A nanobody against a DUF4160 domain-containing protein, step by step

The target is a DUF4160 domain-containing protein from bacteria, and the sequence shown may be only one domain of it. The binder is a nanobody, a single antibody domain that usually meets its target through three loops, CDR1, CDR2 and CDR3. Everything said here about structure and binding is computed, not measured, and whether any of these designs really binds is unknown.

Target sequence: MPTILRIGRYQFKFFSNERGEPPHIHVKAGDQEAKFWLSPPGVASNYGFKSHELKEIRQIIQAYQADFLEAWDEYFG
Starting binder sequence: DVQLQASGGGSVQAGGSLRLSCVASQNLDDGYAPGWYRQVPGSQRERVALIFKGYTSYAGSVEGRFTISRDNAKNSIYLQMNNLKPEDSAVYYCRAARYRPYWGQGTQVTVSS

Predicted structure:
């Protein structure tokens, strides 16, 4: 699974899309992991990130939404 | 809308340095994510470097050689490019994004061996 973006301690990656879900991306940092929808950005699941970290991740996703959606289409299109 | 103007490209021999500048038409608060991308004809645009708040991120091919920075007082972002290689030749674009991306016009960097 390639990493789409690394920034700070956050790694943004795609996993498999076996169910035809809406565009989403996983973010990992150490033992913490979350899944975010891309359009619109919003948390889908969270394991260990604090509220301020989730807000920061959402802001990153907003800033790079076009990049992530383009990569999603290339990977799963 | 934010307008971005990039400059500082040019021709340089391999091993040389260039500094790209990008001036925004308005203040880019910390909610904006400034960055530099580059494109070689026939290829997709490549993300080179970015800033988000206090974080920076670089493409692996430029890490250790390129440095992105910002000067909020001048509404500017910079890309210092050291130890340039012919494969760094491309049109470089500055970008700033918050809810959507804004792109500057490109500036050509040509590195000759």
């Amino acid at each position: 699974m390639p990493t789409i973006l690394r920034i700070g301690r956050y790694q943004f990656k795609f996993f498999s899309n076996e169910r035809g879900e809406p565009p989403h991306i996983h973010v990992k940092a150490g033992d913490q992991e979350a899944k975010f929808w891309l359009s619109p950005p919003g948390v889908a699941s969270n394991y260990g990130f604090k509220s301020h970290e989730l807000k920061e991740i959402r802001q990153i996703i907003q800033a790079y939404q076009a990049d992530f959606l383009e990569a999603w289409d290339e990977y799963f299109g | 809308d934010v307008q971005l103007q990039a400059s500082g490209g040019g021709s340089v021999q391999a091993g040389g340095s260039l500094r790209l500048s990008c001036v925004a038409s308005q203040n880019l608060d910390d909610g904006y994510a400034p960055g530099w991308y580059r494109q070689v004809p026939g290829s997709q645009r490549e993300r080179v470097a970015l800033i988000f708040k206090g974080y920076t991120s670089y493409a692996g091919s430029v890490e250790g050689r390129f440095t992105i920075s910002r000067d909020n007082a001048k509404n500017s972002i910079y890309l210092q490019m050291n130890n340039l290689k012919p494969e760094d030749s491309a049109v470089y674009y500055c970008r700033a994004a918050r809810y959507r991306p804004y792109w500057g016009q490109g500036t050509q960097v040509t590195v000759s061996s």

Residues are numbered sequentially along each chain. The site on the target joins two surfaces. One is a strand carrying I4, L5, R6 and I7, which runs through the loop residue G8 toward Y10. The other is a helix presenting E56, Q59, I60, Q62, A63, Y64 and D67. The site is therefore largely oily, with acidic residues at E56 and D67. In the starting model, the binder's CDR2 covers much of it: L50, F52, Y55 and S57 all pack on the target's I7. CDR1 supplies A33, against the target's Y64, and CDR3 lies along the helix near A63. Each step below is compared with the current lead, the best design so far.

The first step makes two swaps, S to R at position 57 and R to Q at position 98. Once both are adopted, the binder is predicted to bind the target much more loosely, so the lead stays as it is. In CDR2, S57 packs on the target's I7, and its side chain hydrogen-bonds to the backbone of R6. R98, in CDR3, only grazes Q62 and A63. The double variant has no reliable modelled placement. Arginine is probably too large for the serine's place, though the swaps are not separated.

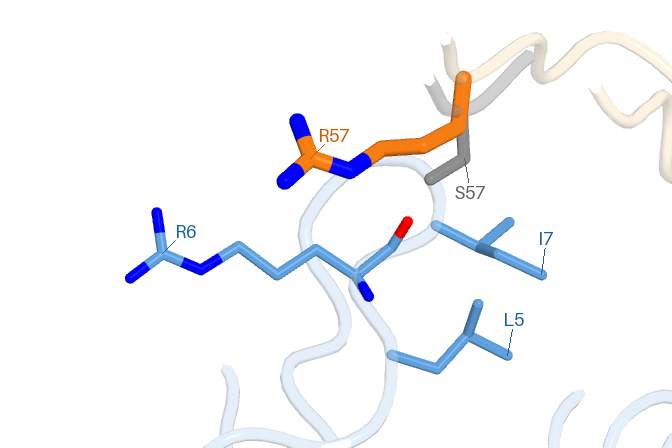
Close-up of S to R at position 57, with the old side chain in gray, the new one in orange and the target's L5, R6 and I7 in blue. Throughout, dashed lines are the polar contacts of just the one model drawn; the discussion ignores those that don't recur across predictions.

The next step combines F to D at position 52, Y to N at position 55, A to Y at position 97 and P to G at position 101. Flag for predicted affinity: strongly down, and none of the four is kept. F52 packs on the target's I7, Q59 and I60; Y55 packs on I7, G8 and E56 and hydrogen-bonds to E56; A97 sits against A63; P101 has no steady contact. With all four changed, the model cannot settle the complex. A charged aspartate probably suits the oily ground under F52 poorly.

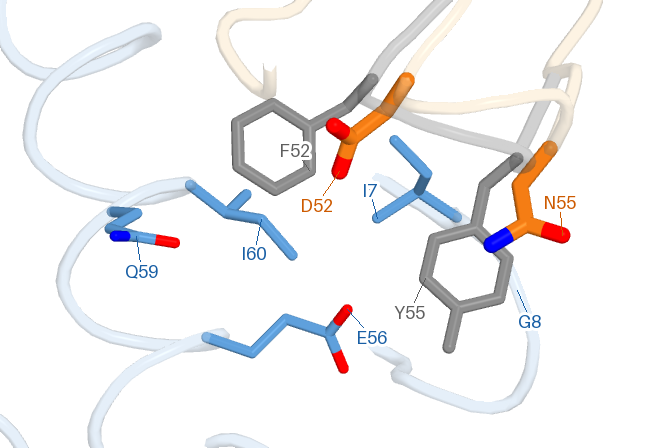
Close-up of F to D at position 52 and Y to N at position 55, laid onto the earlier design's pose, near the target's I7, G8, E56, Q59 and I60.

K to T at position 53 and R to W at position 98 come together in this step. The variant is predicted to show far weaker binding than the current lead, which remains unchanged. K53, in CDR2, hydrogen-bonds to the target's Q59, while R98 has only its loose contact with Q62 and A63. No dependable pose survives the pair. Bulky, uncharged tryptophan may fit badly at position 98, but this step alone cannot say which swap matters.

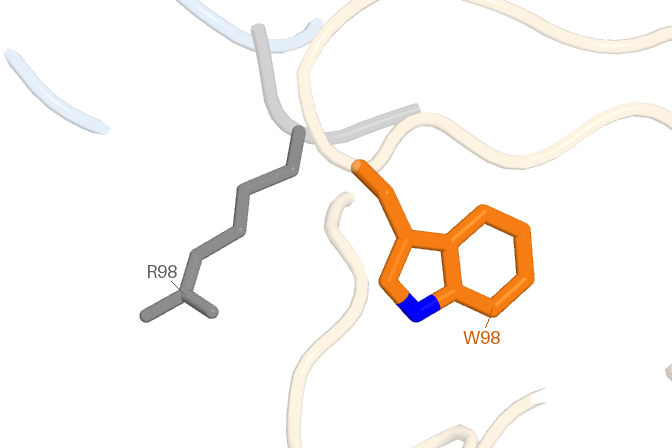
Close-up of R to W at position 98, laid onto the earlier design's pose, where no target residue is close enough to be drawn.

Y to L at position 55 and Y to R at position 99 form the next pair. It is worth a look, because it is predicted to improve binding to the target, and both swaps are carried forward. L55 loses the tyrosine's hydrogen bond to E56 but still packs on I7, G8 and E56, and now on Y10. R99 only grazes Q62, where Y99 had packed. Nearby, the backbones of T56 and the target's G8 pair, and R95 forms a salt bridge with D67, while R47 loses its own. Leucine's oily side chain probably suits I7, though the swaps share any credit.

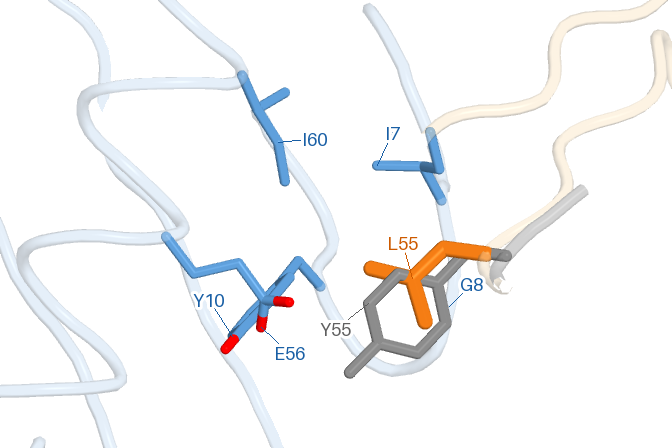
Close-up of Y to L at position 55, near the target's I7, G8, Y10, E56 and I60.

Two swaps follow, L to R at position 50 in CDR2 and R to F at position 95 in CDR3. The binder bearing them is expected to stick to the target far worse than the current lead, and neither is kept. In the lead, L50 packs on the target's Y64, and R95 holds its salt bridge with D67. The changed binder cannot be placed with confidence. Phenylalanine has no charge to pair with D67, which may be part of the loss.

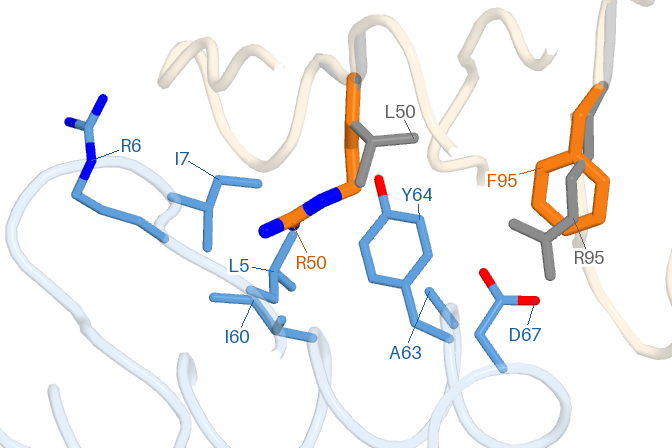
Close-up of L to R at position 50 and R to F at position 95, laid onto the earlier design's pose, near the target's L5, R6, I7, I60, A63, Y64 and D67.

This step swaps I to V at position 51, F to V at position 52, K to T at position 53 and R to K at position 99. Once they are adopted, the binder is predicted to bind about as before, so the lead is left unchanged. V52 packs on I7 and I60, giving up Q59. T53 packs on Q59 and hydrogen-bonds to E56 instead. V51 loses a faint touch on Y64, and K99 stays loosely placed near Q62, Q65 and A66. Valine probably serves at position 52 because it is still oily.

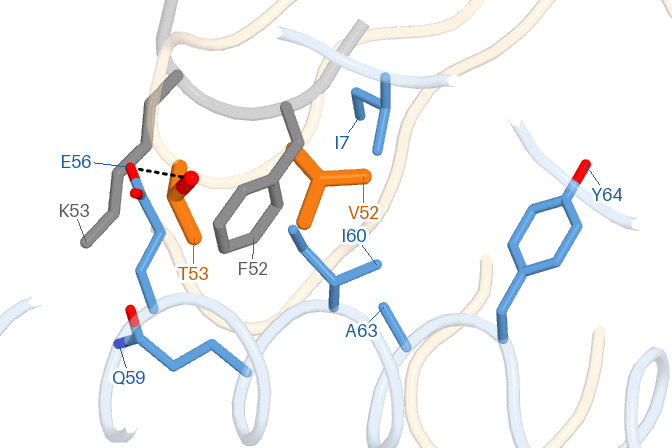
Close-up of F to V at position 52 and K to T at position 53, near the target's I7, E56, Q59, I60, A63 and Y64.

S to L at position 57 is now paired with R to W at position 98. Flag for predicted affinity: strongly down, and the lead stands. In the lead, S57 still hydrogen-bonds through its side chain to the backbone of R6 and packs on I7; the variant's pose is too uncertain to show what replaces this. Leucine cannot make that hydrogen bond, a likely cost, although the tryptophan may contribute too.

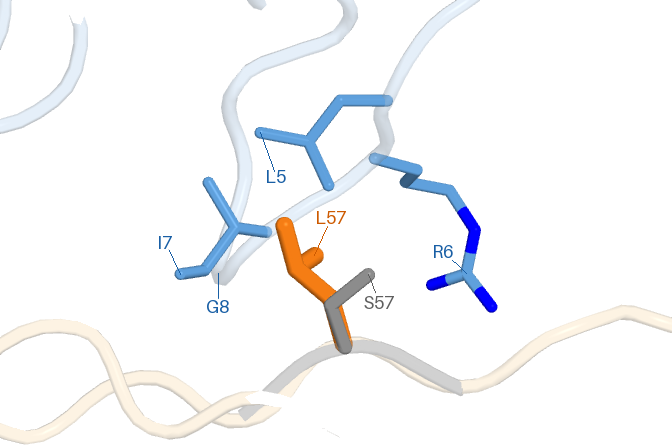
Close-up of S to L at position 57, laid onto the earlier design's pose, near the target's L5, R6, I7 and G8.

The next step changes neighbors in CDR2, L to E at position 50 and I to D at position 51. The variant is predicted to show much weaker binding than the current lead, and neither swap is kept. L50 packs on the target's Y64, and I51 lies at the edge of the same residue. With both replaced, the modelled complex loses its definition. Two negative charges in place of two oily side chains are probably a poor match here.

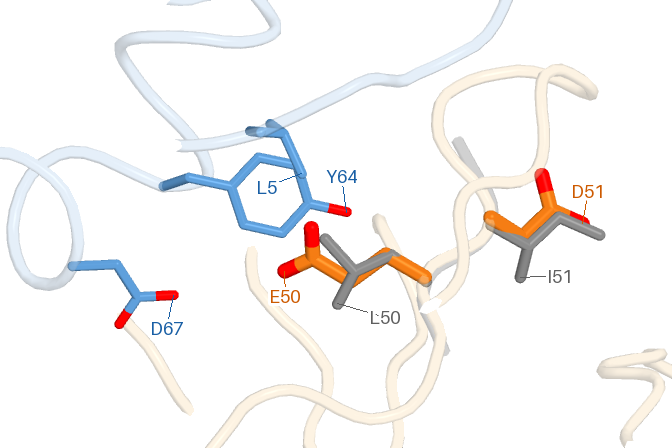
Close-up of L to E at position 50 and I to D at position 51, laid onto the earlier design's pose, near the target's L5, Y64 and D67.

A single swap comes next, A to V at position 33 in CDR1. It is worth a look, because it is predicted to improve binding to the target, and V33 joins the lead. A33 packs on the target's Y64 alone; V33 packs on both Y64 and A63. F52 also reaches E56, A97 packs on A63, and the backbones of R98 and A63 pair, while R95 loses its salt bridge with D67. With nothing else changed, the predicted gain belongs to this swap, probably through valine's larger oily surface.

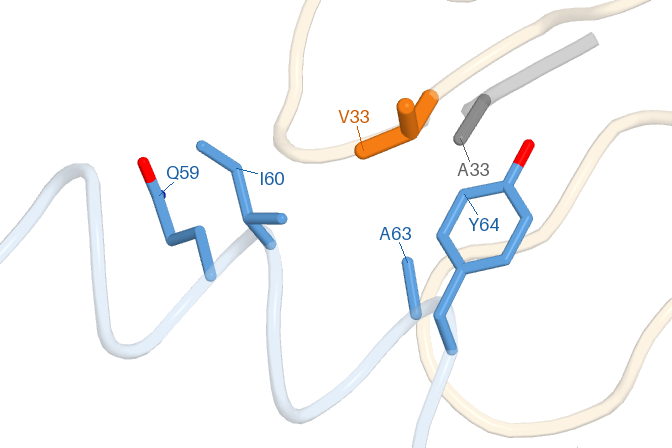
Close-up of A to V at position 33, near the target's Q59, I60, A63 and Y64.

Four swaps enter together: P to Q at position 34, L to F at position 50, F to L at position 52 and L to F at position 55. The binder bearing them is expected to stick to the target far worse than the current lead, which is retained. L50 packs on L5 and Y64, F52 on E56, Q59 and I60, and L55 on I7, G8 and Y10; P34 has no steady contact. The new arrangement is not resolved. Three of the swaps exchange one oily side chain for another, so shape may matter as well as oiliness.

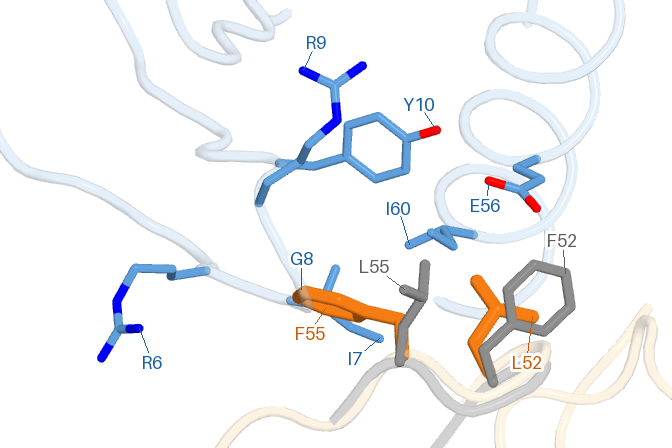
Close-up of L to F at position 55 and F to L at position 52, laid onto the earlier design's pose, near the target's R6, I7, G8, R9, Y10, E56 and I60.

Two glycines change in this step, G to L at position 31 in CDR1 and G to D at position 54 in CDR2. Once both are adopted, the binder is predicted to bind the target more tightly, and both are carried forward. Their own contacts do not explain this: L31 loses a faint touch on Q59, and D54 sits near E56, a like charge. The new contacts lie beside them, where Y32 packs on Q59 and Q62 and V33 reaches I60. The cause remains open.

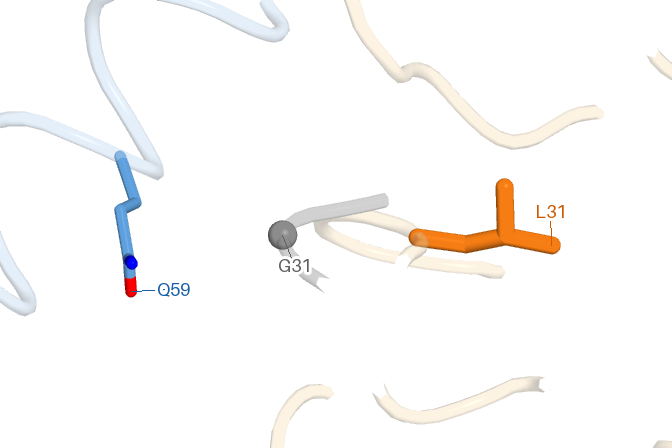
Close-up of G to L at position 31, near the target's Q59.

This step takes L to G at position 31, V to L at position 33, L to Y at position 55 and R to K at position 98. Flag for predicted affinity: up, and all four enter the lead. G31 grazes Q59 and A63. L33 keeps A63 and Y64 but gives up I60. Y55 keeps L55's packing on I7, G8, Y10 and E56 and adds a hydrogen bond to E56. K98 pairs its backbone with that of A63, where R98's backbone had bonded to Q62. K53 also gains a salt bridge with E56, while Y32 loses its packing on Q59 and Q62. Tyrosine's mix of ring and polar group probably helps at position 55, but the credit is shared.

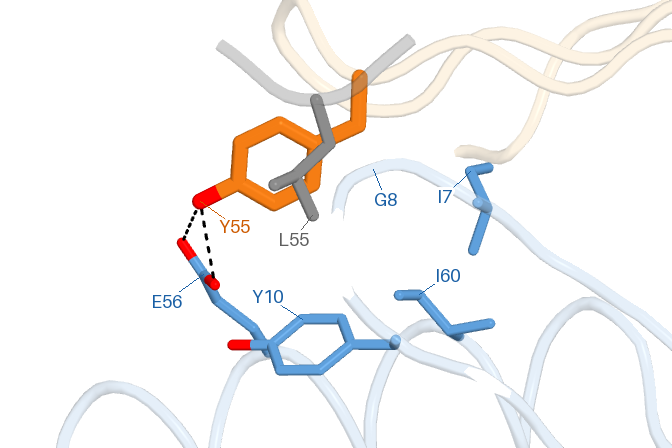
Close-up of L to Y at position 55, near the target's I7, G8, Y10, E56 and I60.

S to N at position 57 and A to I at position 97 are tried next. The variant is predicted to show far weaker binding than the current lead, and both are dropped. S57 bonds to the backbone of R6 and packs on I7; A97, in CDR3, packs on A63. The pair leaves no trustworthy pose. Both newcomers are larger than the residues they replace, so crowding is a reasonable suspicion.

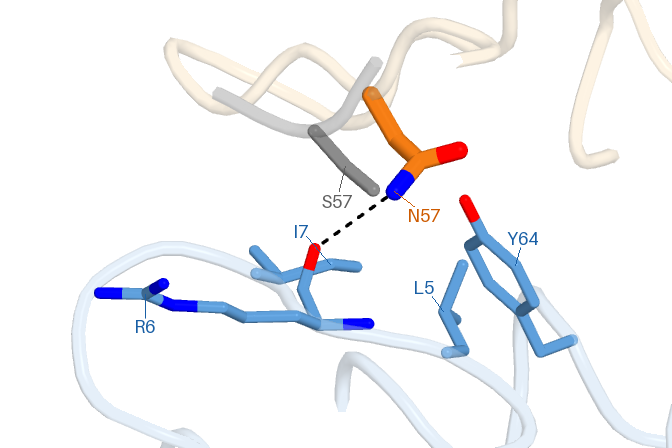
Close-up of S to N at position 57, near the target's L5, R6, I7 and Y64.

Here the swaps are G to S at position 31, F to D at position 52, Y to N at position 55 and K to R at position 98. The set is worth a look, because it is predicted to impair binding severely, and the lead is unchanged. F52 packs on E56, Q59 and I60, and Y55 both packs on and hydrogen-bonds to E56. The model finds no stable answer for the replacements. Aspartate at position 52 would bring a negative charge toward E56, a probable penalty, though three other swaps accompany it.

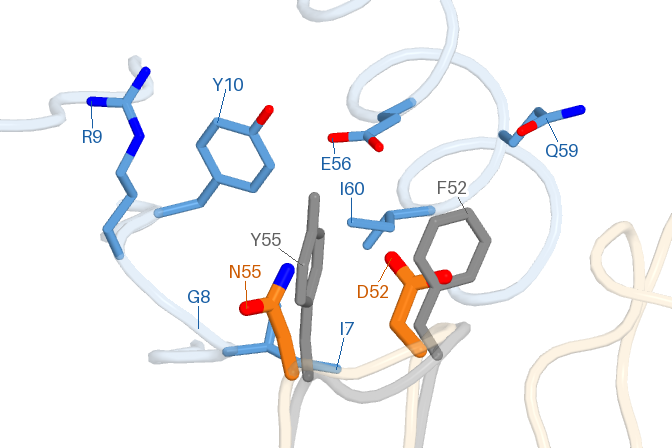
Close-up of F to D at position 52 and Y to N at position 55, laid onto the earlier design's pose, near the target's I7, G8, R9, Y10, E56, Q59 and I60.

F to A at position 52 joins Y to T at position 55. The binder bearing both is expected to stick to the target far worse than the current lead, so F52 and Y55 remain. Together these two rings cover I7, G8, Y10, E56, Q59 and I60. Their replacements give no confident placement. Alanine and threonine are much smaller, and the lost surface probably matters, whichever swap costs more.

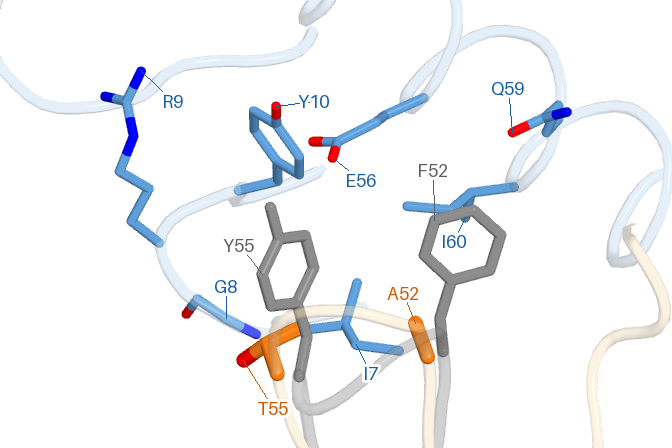
Close-up of Y to T at position 55 and F to A at position 52, laid onto the earlier design's pose, near the target's I7, G8, R9, Y10, E56, Q59 and I60.

The next pair is S to A at position 57 and R to E at position 95. Once it is adopted, the binder is predicted to bind the target much more loosely, and the lead stays put. S57 has its side-chain bond to the backbone of R6, and R95 is again in a salt bridge with D67. The altered complex is left undefined. Glutamate would set a negative charge against D67, and alanine cannot hydrogen-bond through its side chain; either could plausibly hurt.

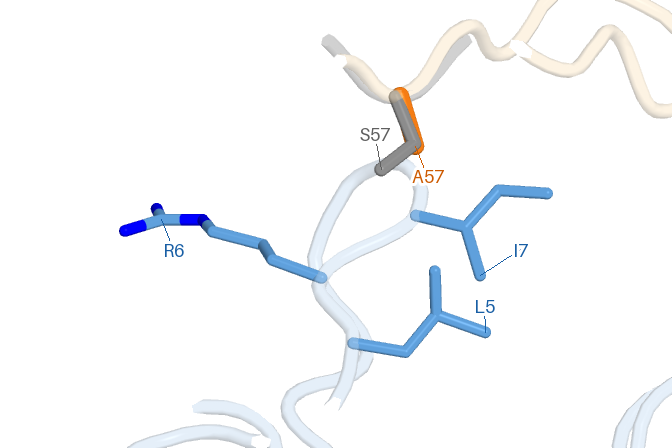
Close-up of S to A at position 57, near the target's L5, R6 and I7.

F to S at position 52 and R to T at position 99 make up this step. Flag for predicted affinity: strongly down, and neither swap is retained. F52 packs on E56, Q59 and I60, whereas R99 merely skims Q62. The model offers no firm pose for the pair. Serine is small and polar, so it probably cannot replace the phenylalanine's oily cover, though the part played by position 99 is not isolated.

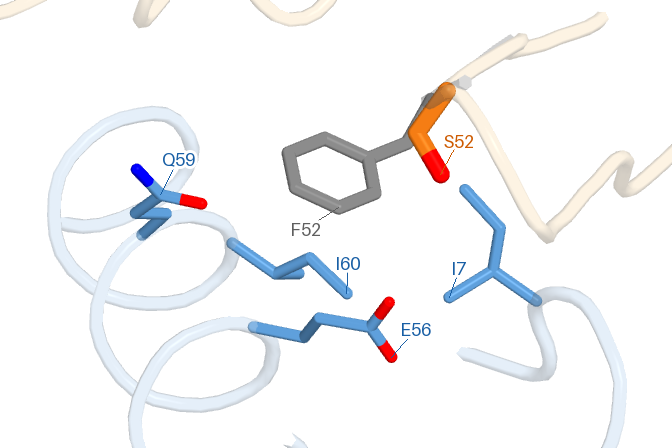
Close-up of F to S at position 52, laid onto the earlier design's pose, near the target's I7, E56, Q59 and I60.

T to D at position 56 is combined with A to L at position 97. The variant is predicted to show far weaker binding than the current lead, which is kept. T56, in CDR2, pairs backbone to backbone with the target's G8, and A97 packs on A63. Neither contact can be traced in the variant. Leucine is much bulkier than alanine and may crowd the helix, but the aspartate could equally be at fault.

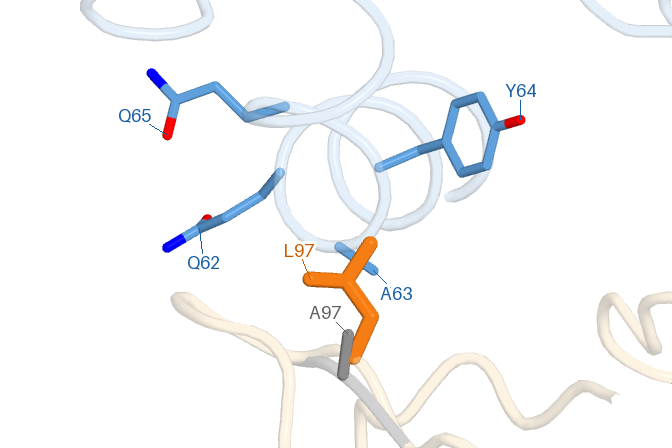
Close-up of A to L at position 97, laid onto the earlier design's pose, near the target's Q62, A63, Y64 and Q65.

This step swaps K to R at position 53, D to G at position 54, K to S at position 98 and R to Y at position 99. It is worth a look, because it is predicted to impair binding severely, and all four are set aside. Yet the pose is largely kept. R53 holds the salt bridge with E56 and adds a hydrogen bond to Q59, S98 keeps the backbone pairing with A63, and Y99 skims Q62 as R99 did. Only Y55 loses ground, no longer packing on Y10 and E56. These contacts do not account for so large a predicted drop.

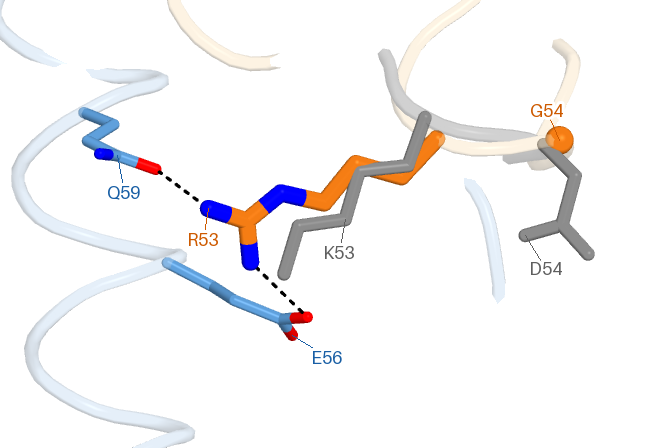
Close-up of K to R at position 53 and D to G at position 54, near the target's E56 and Q59.

The best design overall is the lead that entered this last step, predicted to bind far better than the start. It differs from the start at four positions, with L33, D54, K98 and R99.

Final binder sequence: DVQLQASGGGSVQAGGSLRLSCVASQNLDDGYLPGWYRQVPGSQRERVALIFKDYTSYAGSVEGRFTISRDNAKNSIYLQMNNLKPEDSAVYYCRAAKRRPYWGQGTQVTVSS

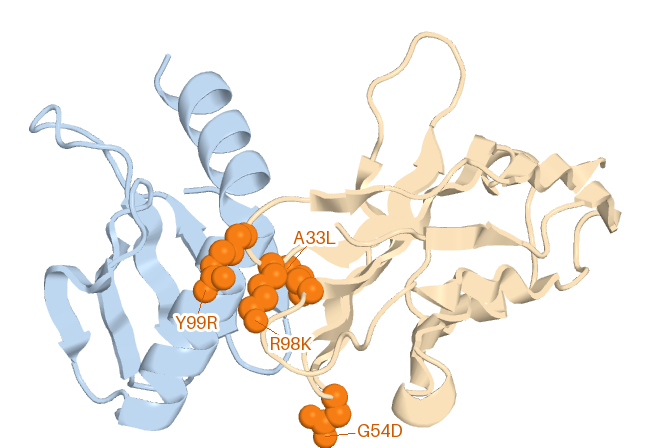
The whole final complex, with the target in pale blue, the binder in pale orange and the side chains that differ from the start as orange spheres.

What this target wants, as far as the predictions go, is an oily CDR2 framed by a few well-placed polar groups. Position 52 favors an oily side chain: phenylalanine leads and valine is tolerated, while every set containing aspartate, alanine or serine there fares far worse. Position 55 favors tyrosine, which packs along I7, G8 and Y10 and bonds to E56; leucine also serves, but sets with asparagine or threonine do not. Position 50 favors leucine against Y64. Position 57 favors serine, small and able to bond to the backbone of R6, since all four replacements tried appear in failing sets.

Around that core, position 33 favors an oily side chain larger than alanine, against A63 and Y64, and this is the one lesson resting on a swap made alone. Position 95 favors arginine, facing D67. Position 97 favors small alanine beside A63. At position 53, lysine can pair with E56, though threonine is tolerated in one set. The benefits of D54, K98 and R99 are less certain, because their contacts explain little and they never change alone.

The predictions advise against acidic residues at the oily positions or opposite D67, against bulk at positions 57 and 97, and against tryptophan at position 98. Most of these warnings come from swaps made together, so they are best read as strong suspicions, to be tested one swap at a time.